The target is an acyl carrier protein from Ruminococcus, a small acidic protein of the kind that carries growing acyl chains during fatty acid synthesis. The binder is a nanobody, and residues in both are counted sequentially along the chain shown.

Target sequence: MKVDIERVIEIIREELCVDDDVEINGDTKLRQELEMDSLDTISLISALEDEYDINEELNYTDLITVNDIVDVIKQYV

Starting nanobody: QVQLQESGGGLVQAGGSLRLSCAASGNTSSFYDFGWYRQAPGKEREFVAAISWRGATVYADSVKGRFTISRDNAKNTVYLQMNSLKPEDTAVYYCASKRKAYWGQGTQVTVSS

Backbone model:
């Protein structure tokens, strides 16, 4: 199963309520550029687990960029 | 449009317990994830605990093992059970929705020594 970064970005935009005019790409830093805090993190992780049918809790402590999210998801699909 | 209402704050002795409630009203379909934050006088507001729509939880290190967040989806209510309270827990406690789009008015918790 292939993880599509554009779909991941779409989920991030929805869950973090990011305006359409804000650029998001693989190198975007979640905390520094999108101001993700702990509530945002658990919200985003729950949405990703639901999208990809992941039944295990994702390790989100090392997620810095959007690419990090894609890499973690690839381990479970 | 969503409104959040905190309750359950008050004065309690150190070592005691309180249970805070956050009742949500309005368009409840936007109430998937919630967090508790607190602000002591002269300090920045800080994260306390959060719960996702799937029931996953996360806690600040300072409260882990003492506080428990839970939810009752039938009542659109989130709870914060606070045990083993310390004077350092004295603050106004706020309930917030995802991305801090909606905030409650806050409830004062005062822990006396």
């Amino acid at each position: 199963m292939k993880v599509d970064i554009e779909r991941v970005i779409e989920i991030i935009r929805e869950e973090l309520c990011v305006d359409d005019d804000v650029e998001i790409n693989g190198d975007t830093k979640l905390r520094q550029e999108l101001e993700m805090d702990s509530l945002d993190t658990i919200s985003l992780i729950s949405a990703l687990e639901d999208e990809y049918d992941i039944n295990e809790e994702l390790n989100y402590t090392d997620l810095i960029t959007v690419n990090d999210i894609v890499d973690v998801i690839k381990q479970y699909v | 449009q969503v409104q959040l209402q905190e309750s359950g704050g008050g004065l309690v002795q150190a070592g005691g317990s309180l249970r805070l409630s956050c009742a949500a009203s309005g368009n409840t379909s936007s109430f998937y994830d919630f967090g508790w934050y607190r602000q002591a006088p002269g300090k920045e507001r800080e994260f306390v605990a959060a719960i996702s729509w799937r029931g996953a939880t996360v806690y600040a290190d300072s409260v882990k093992g003492r506080f428990t967040i839970s939810r009752d989806n039938a009542k659109n209510t989130v709870y914060l059970q606070m045990n083993s309270l310390k004077p350092e827990d004295t603050a106004v406690y706020y309930c917030a929705s995802k991305r801090k789009a909606y905030w409650g008015q806050g409830t004062q918790v005062t822990v006396s020594s």

Every complex here is a computed model and every verdict a prediction drawn from how its interface scores; nothing has been measured.

In the starting model, the nanobody sits on a target surface rich in acids, with a few greasy residues between them. From CDR3, Lys98 forms a salt bridge with target Glu15, Lys100 with Asp37, and Arg99 with Asp40. In CDR2, Arg54 pairs with Glu49, Trp53 rests on Asp50, Ala50 touches Leu39, and Ser52 touches Ile42 and hydrogen-bonds to Ser46. CDR1 contributes Asp33, which hydrogen-bonds to Ser43 although its negative charge lies close to Glu15. This design is the first baseline.

### G35Y + W53N

The variant with G35Y + W53N is predicted to be a weaker hit than the baseline, which stays in place. In the baseline, Gly35 in CDR1 only grazes target Leu39, while Trp53 in CDR2 lies against Asp50. The variant's model is too uncertain to show what Tyr35 or Asn53 does. One possibility is that a bulky tyrosine fits poorly where glycine sat, but the two substitutions are not separated.

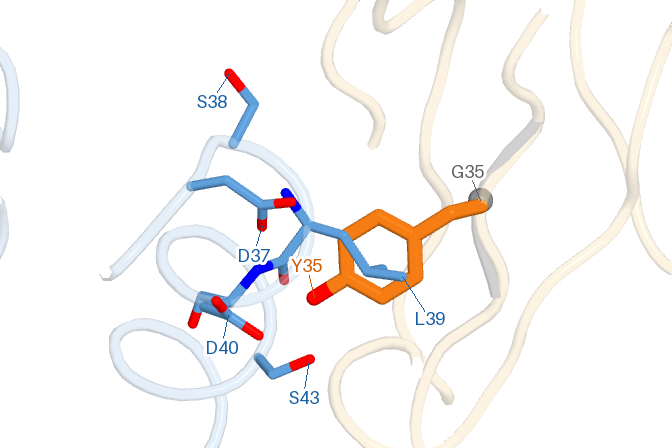
Close-up of G35Y, with the variant laid onto the earlier design's pose: old side chain gray, new one orange, and target residues Asp37, Ser38, Leu39, Asp40 and Ser43 blue. Here and below, any dashes link polar atoms that lie close in one sampled model; the text counts only contacts that most of the models share.

### F34L + R99N

For F34L + R99N, the model expects binding to hold at about the same level, so the baseline is unchanged. Leu34 grazes target Leu39 just as Phe34 did. The larger change is in CDR3: Arg99 has its salt bridge with Asp40 and touches Leu16 and Cys17, whereas Asn99 keeps only a side-chain hydrogen bond to the backbone of Glu15. The contacts don't explain why so much can be lost at so little predicted cost.

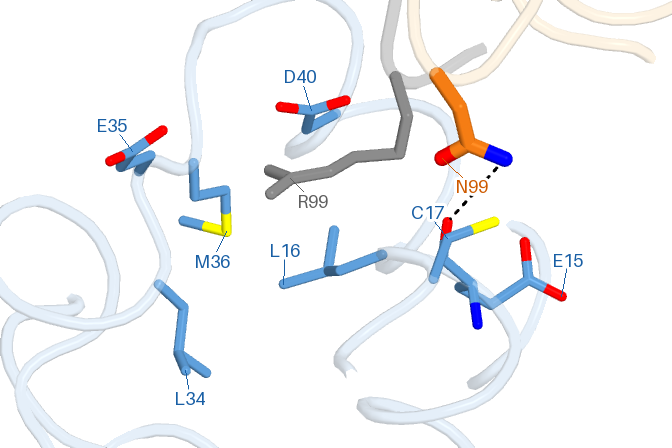
Close-up of R99N with target residues Glu15, Leu16, Cys17, Leu34, Glu35, Met36 and Asp40.

### W53R

W53R is predicted to improve binding, and it is carried forward into a new baseline. Trp53 rested on target Asp50; Arg53 instead forms a salt bridge with Glu15 and sits against Ser46. Nearby, Ala50 also gains contact with Ile42. The likely reason is charge: arginine can pair with an acid where tryptophan cannot.

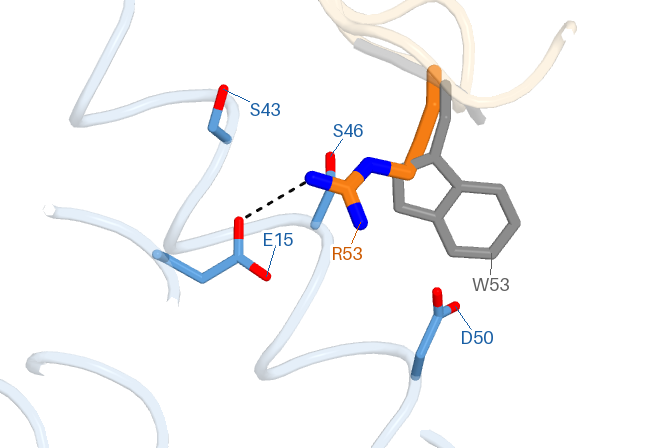
Close-up of W53R with target residues Glu15, Ser43, Ser46 and Asp50.

### K98G

Looking at K98G, the predicted verdict is favorable, and Gly98 joins Arg53 in the baseline. Lys98 paired with target Glu15 in the starting model, but once Arg53 is present it has no steady partner. Gly98 merely grazes Leu39 and Ser43. Framework Tyr37 regains contact with Leu39, while Arg54 gives up its contact with Ser46. Removing a long side chain that had no settled role probably costs little here.

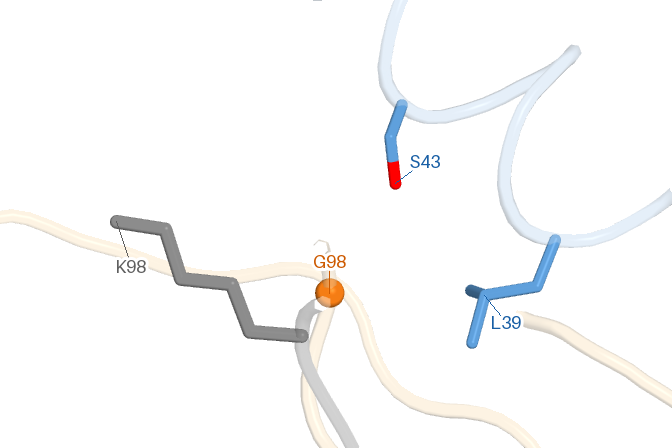
Close-up of K98G with target residues Leu39 and Ser43.

### R54A + R99L

Introducing R54A + R99L into the binder is predicted to decrease its affinity for the target by a large margin, and the baseline stays. Before the change, Arg54 forms salt bridges with target Glu49 and Asp50 and hydrogen-bonds to the backbone of Glu49 and Ile54. Arg99, which has shifted since the starting model, pairs with Glu15 and lies against Glu14 and Cys17. Neither replacement has a dependable placement. Both remove positive charge from an acidic surface, a plausible reason for the fall, though their shares cannot be told apart.

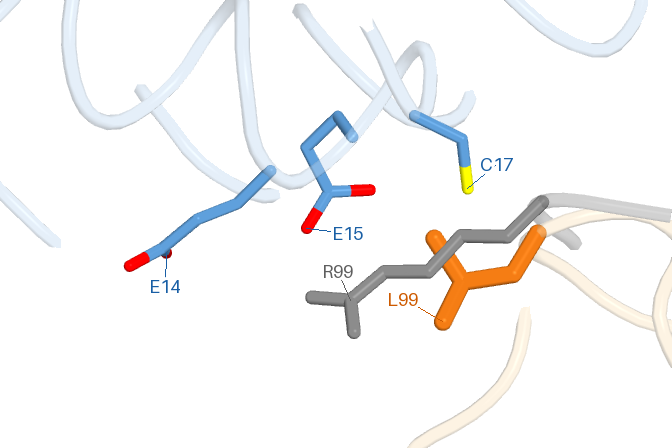
Close-up of R99L with target residues Glu14, Glu15 and Cys17.

### R99K

The variant with R99K is predicted to be a comparable hit to the baseline, which is kept. Lys99 touches the same target residues as Arg99, namely Glu14, Glu15 and Cys17, but its salt bridge moves from Glu15 to Glu14. Arg53 loses its own salt bridge with Asp50. Retaining the positive charge probably accounts for the even result.

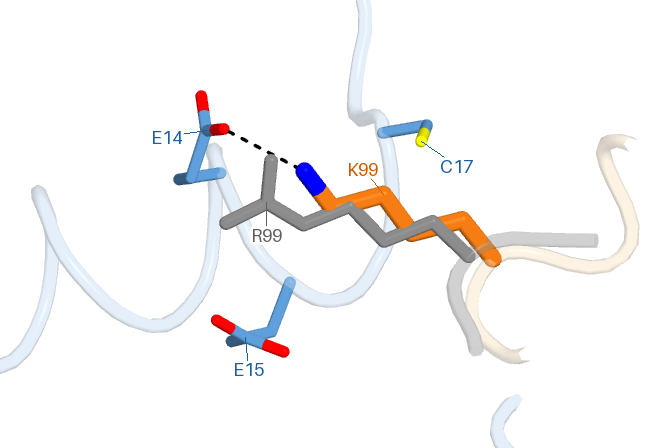
Close-up of R99K with target residues Glu14, Glu15 and Cys17.

### F34Y + G35H + V58I

For F34Y + G35H + V58I, the model expects binding to fall sharply, and the baseline stays. Phe34 and Gly35 each graze target Leu39, while Val58, in CDR2, sits against Ser38 and Ile42. None of the three new side chains can be placed with confidence. Histidine is much larger than glycine, so crowding at position 35 is a candidate cause, but this variant cannot assign the blame.

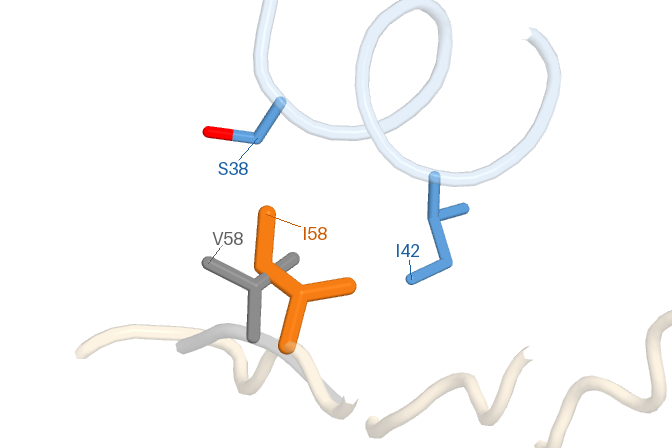
Close-up of V58I with target residues Ser38 and Ile42.

### D33Y + A50N + R99G

D33Y + A50N + R99G is predicted to weaken binding greatly, leaving the baseline as it was. Asp33 hydrogen-bonds to target Ser43, Ala50 touches Leu39 and Ile42, and Arg99 pairs with Glu15. The variant's model gives no reliable view of what replaces them. Glycine at 99 cannot supply the lost charge, and asparagine suits a greasy contact less well than alanine; either could contribute.

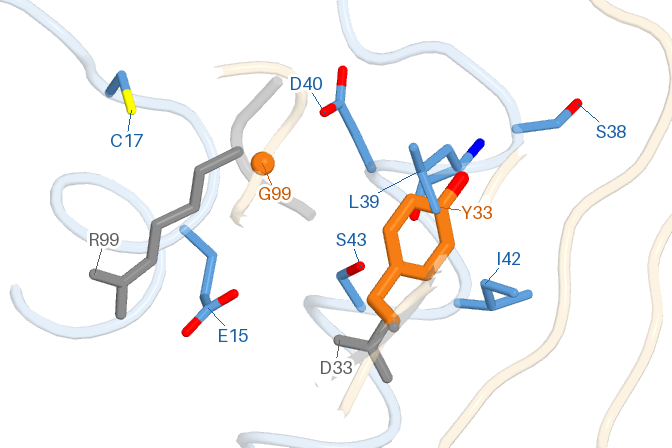
Close-up of D33Y and R99G, with the variant laid onto the earlier design's pose, and target residues Glu15, Cys17, Ser38, Leu39, Asp40, Ile42 and Ser43.

### R53P

Looking at R53P, the predicted verdict is strongly unfavorable, so Arg53 remains in the baseline. There it forms salt bridges with target Glu15 and Asp50 and rests on Ser46. Pro53 has no trustworthy placement. Proline has neither charge nor a polar side chain to offer those acids, which probably explains at least part of the loss.

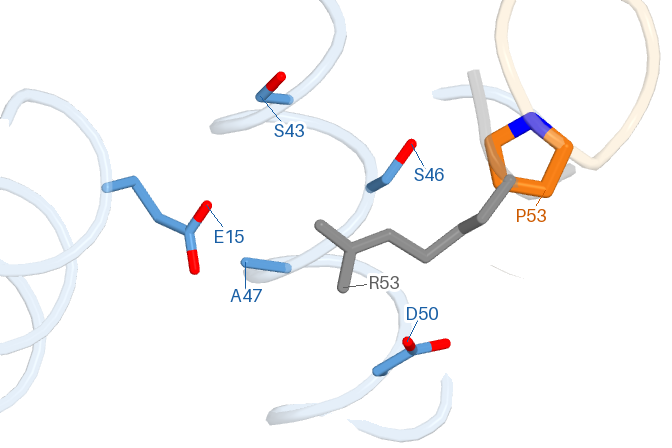
Close-up of R53P with target residues Glu15, Ser43, Ser46, Ala47 and Asp50.

### D33E + R54Y

Introducing D33E + R54Y into the binder is predicted to decrease its affinity for the target by a large margin; the baseline stays. Glu33 still touches target Ser43, but its hydrogen bond moves to Ser46, and Ser52 loses its own bond to that residue. Tyr54 only grazes Glu49, where Arg54 had formed a salt bridge. Arg53 also lets go of Glu15. The missing charge at 54 is a likely factor, though the longer acid at 33 came with it.

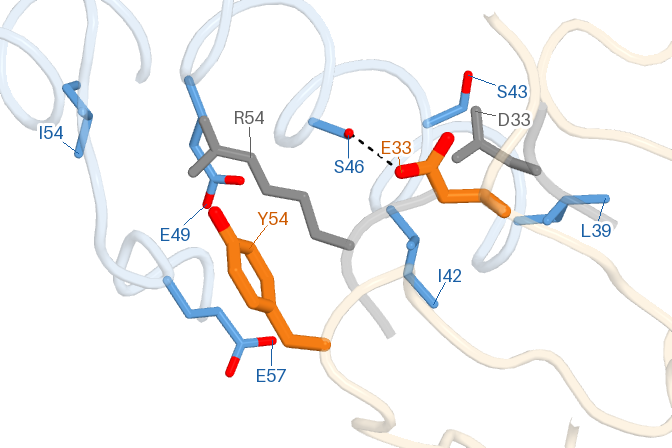
Close-up of R54Y and D33E with target residues Leu39, Ile42, Ser43, Ser46, Glu49, Ile54 and Glu57.

### R53Y

The variant with R53Y is predicted to be a weaker hit than the baseline, which is retained. Tyr53 makes real contacts: it lies against target Ser46 and Asp50 and hydrogen-bonds to Asp50 and to the backbone of Ser46. What it lacks is Arg53's pair of salt bridges, with Glu15 and Asp50. Losing that positive charge may outweigh the new hydrogen bonds.

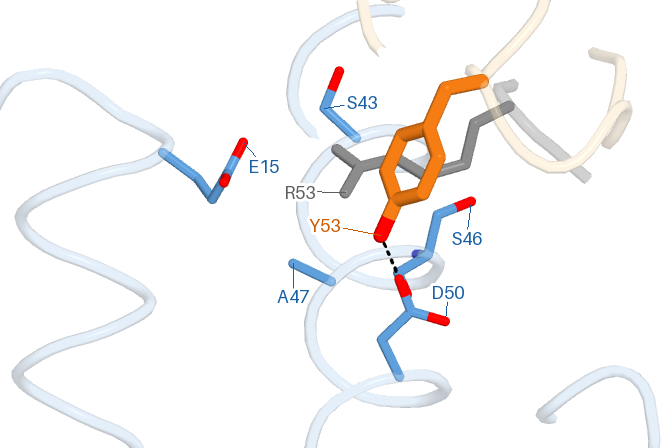
Close-up of R53Y with target residues Glu15, Ser43, Ser46, Ala47 and Asp50.

### S52R

For S52R, the model expects binding to fall by a large margin, and Ser52 stays. On paper Arg52 looks attractive: it keeps the contact with target Ile42 and the hydrogen bond to Ser46, then adds salt bridges with Glu49 and Glu57. Yet Ala50 loses its contacts with Leu39 and Ile42, and Asp33 shifts its hydrogen bonding to Ser46. Arginine's greater size may disturb the surrounding fit, so added charge is no guarantee of a gain.

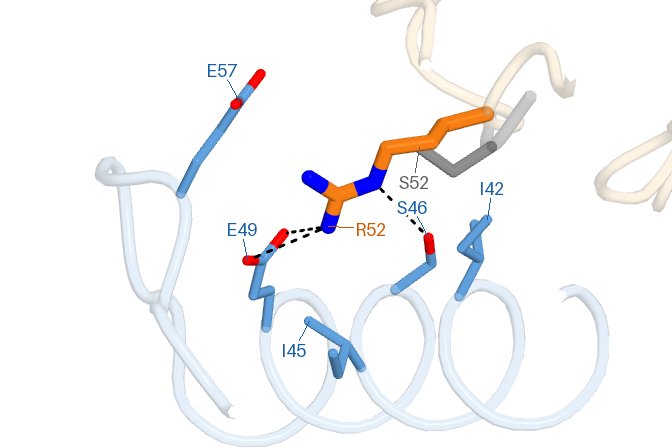
Close-up of S52R with target residues Ile42, Ile45, Ser46, Glu49 and Glu57.

### D33N + R54Y + V58Y

D33N + R54Y + V58Y is predicted to weaken binding, and the baseline is unchanged. Asn33 removes the negative charge near target Glu15 but trades the hydrogen bond to Ser43 for one to Ser46. Tyr54 hydrogen-bonds to Glu49 without Arg54's salt bridges, and Tyr58 adds contact with Tyr60. Arg53 loses its pairing with Glu15. Less charge pairing fits the decline, but no single substitution can be held responsible.

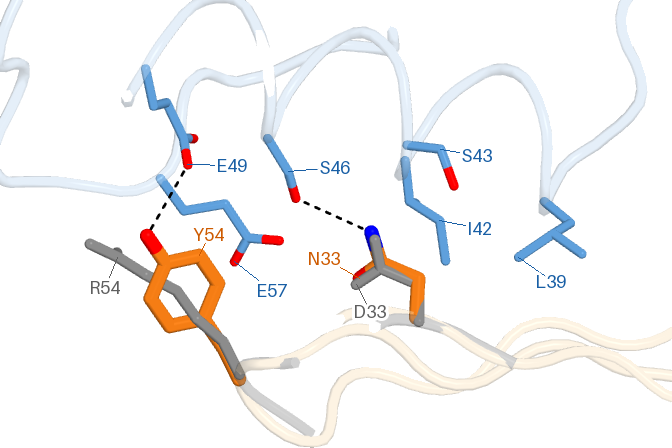
Close-up of R54Y and D33N, with the old binder laid onto the new pose, and target residues Leu39, Ile42, Ser43, Ser46, Glu49 and Glu57.

### G55N + A56L + R99K

Looking at G55N + A56L + R99K, the predicted verdict is favorable, and all three substitutions enter the baseline. Asn55 has no steady contact with the target, as was true of Gly55. Ala56 only grazed Ile42 and Glu57; Leu56 lies against both, and against Ile45 and Tyr60. Lys99 pairs with Glu14. Since R99K alone made no real difference, the greasy contacts of Leu56 are a reasonable explanation, though G55N is not tested apart from it.

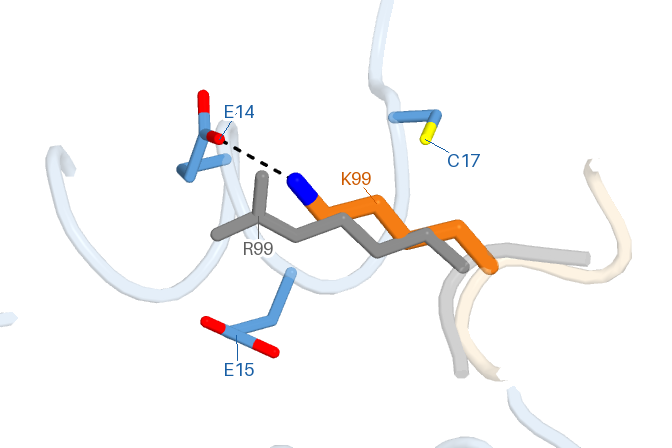
Close-up of R99K with target residues Glu14, Glu15 and Cys17.

### G35S

Introducing G35S into the binder is predicted to decrease its affinity for the target by a large margin, so Gly35 stays. Gly35 does no more than graze target Leu39, and Ser35 cannot be placed reliably. The contacts don't explain so large an effect from so small a side chain; perhaps there is simply no room for one.

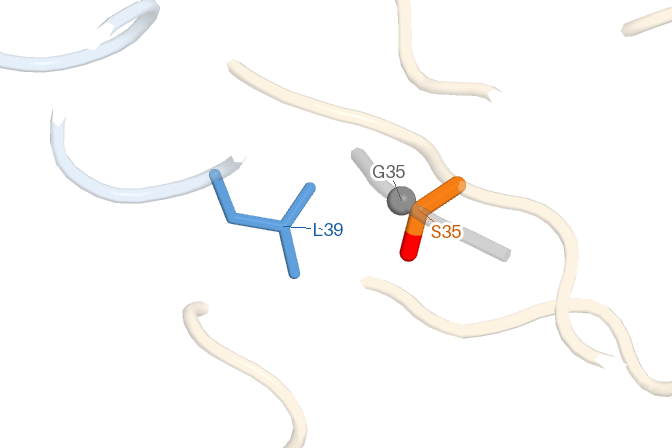
Close-up of G35S with target residue Leu39.

### R53H + V58A

The variant with R53H + V58A is predicted to be a stronger hit than the baseline, and both substitutions are carried forward. Arg53 had a salt bridge with target Glu15; His53 gives that up, hydrogen-bonds to Asp50 and still rests on Ser46. Ala58 only grazes Ser38 and Ile42, where Val58 sat firmly. The contacts don't account for the gain, and the two substitutions are not separated.

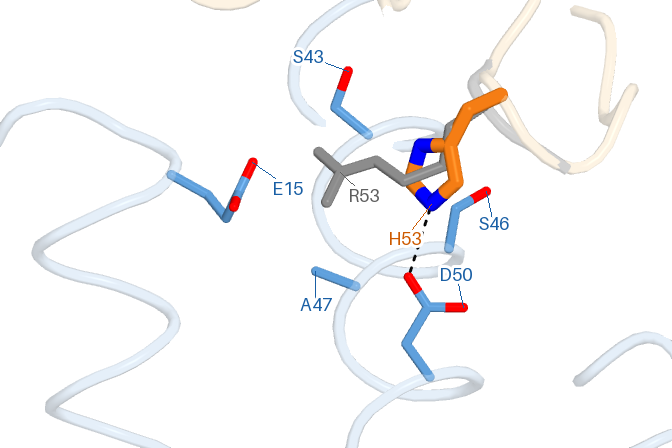
Close-up of R53H with target residues Glu15, Ser43, Ser46, Ala47 and Asp50.

### The final design

This last baseline is the best design of the run, predicted to bind far better than the starting nanobody. It carries W53H, G55N, A56L, V58A, K98G and R99K.

Final nanobody: QVQLQESGGGLVQAGGSLRLSCAASGNTSSFYDFGWYRQAPGKEREFVAAISHRNLTAYADSVKGRFTISRDNAKNTVYLQMNSLKPEDTAVYYCASGKKAYWGQGTQVTVSS

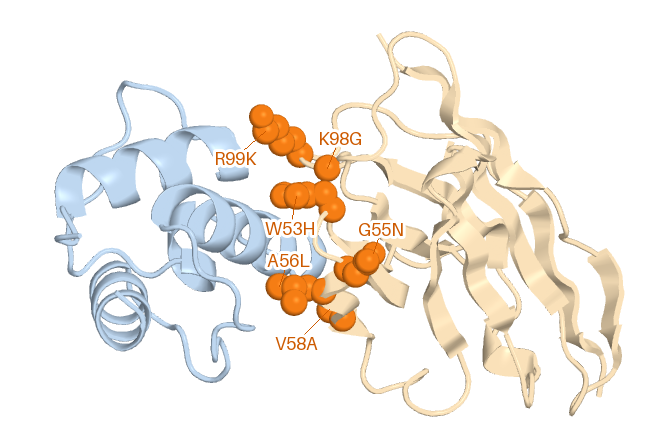
The whole final complex, with the target pale blue, the binder pale orange, and the side chains that differ from the start shown as orange spheres.

### What this target wants from a binder

The predictions favor a binder that meets the target's acids with well-placed positive charge and fills the greasy patches between them. Arg54 is the clearest anchor, reaching target Glu49 and Asp50. Every variant that replaces it falls, although always alongside other substitutions. At position 99, arginine and lysine serve equally well beside Glu14 and Glu15. Leucine and glycine appear only in variants that lose heavily, while asparagine was tolerated in the starting background. Lys100 pairs with Asp37 and Asp40 in the final model, but it was never varied.

Position 53 favors a polar side chain that can reach Asp50 or Glu15. Arginine improves on tryptophan, tyrosine and proline fall short of arginine, and histidine succeeds together with Ala58. Position 56 appears to reward a larger greasy side chain against Ile42 and Ile45, with the caveat that Leu56 arrived with Asn55.

Small residues matter too. Gly35 is best left alone: serine by itself is costly, and tyrosine and histidine appear only in losing variants. Ser52 should stay small, since arginine there does badly despite its new salt bridges. Gly98 is preferred to a lysine with no steady partner. Asp33 is worth keeping for its hydrogen bond to Ser43, despite its closeness to Glu15, because every variant that changes it loses, though never on its own.

The broad caution is to avoid stripping positive charge from positions 54 and 99, and to avoid adding bulk or charge where the fit is already close.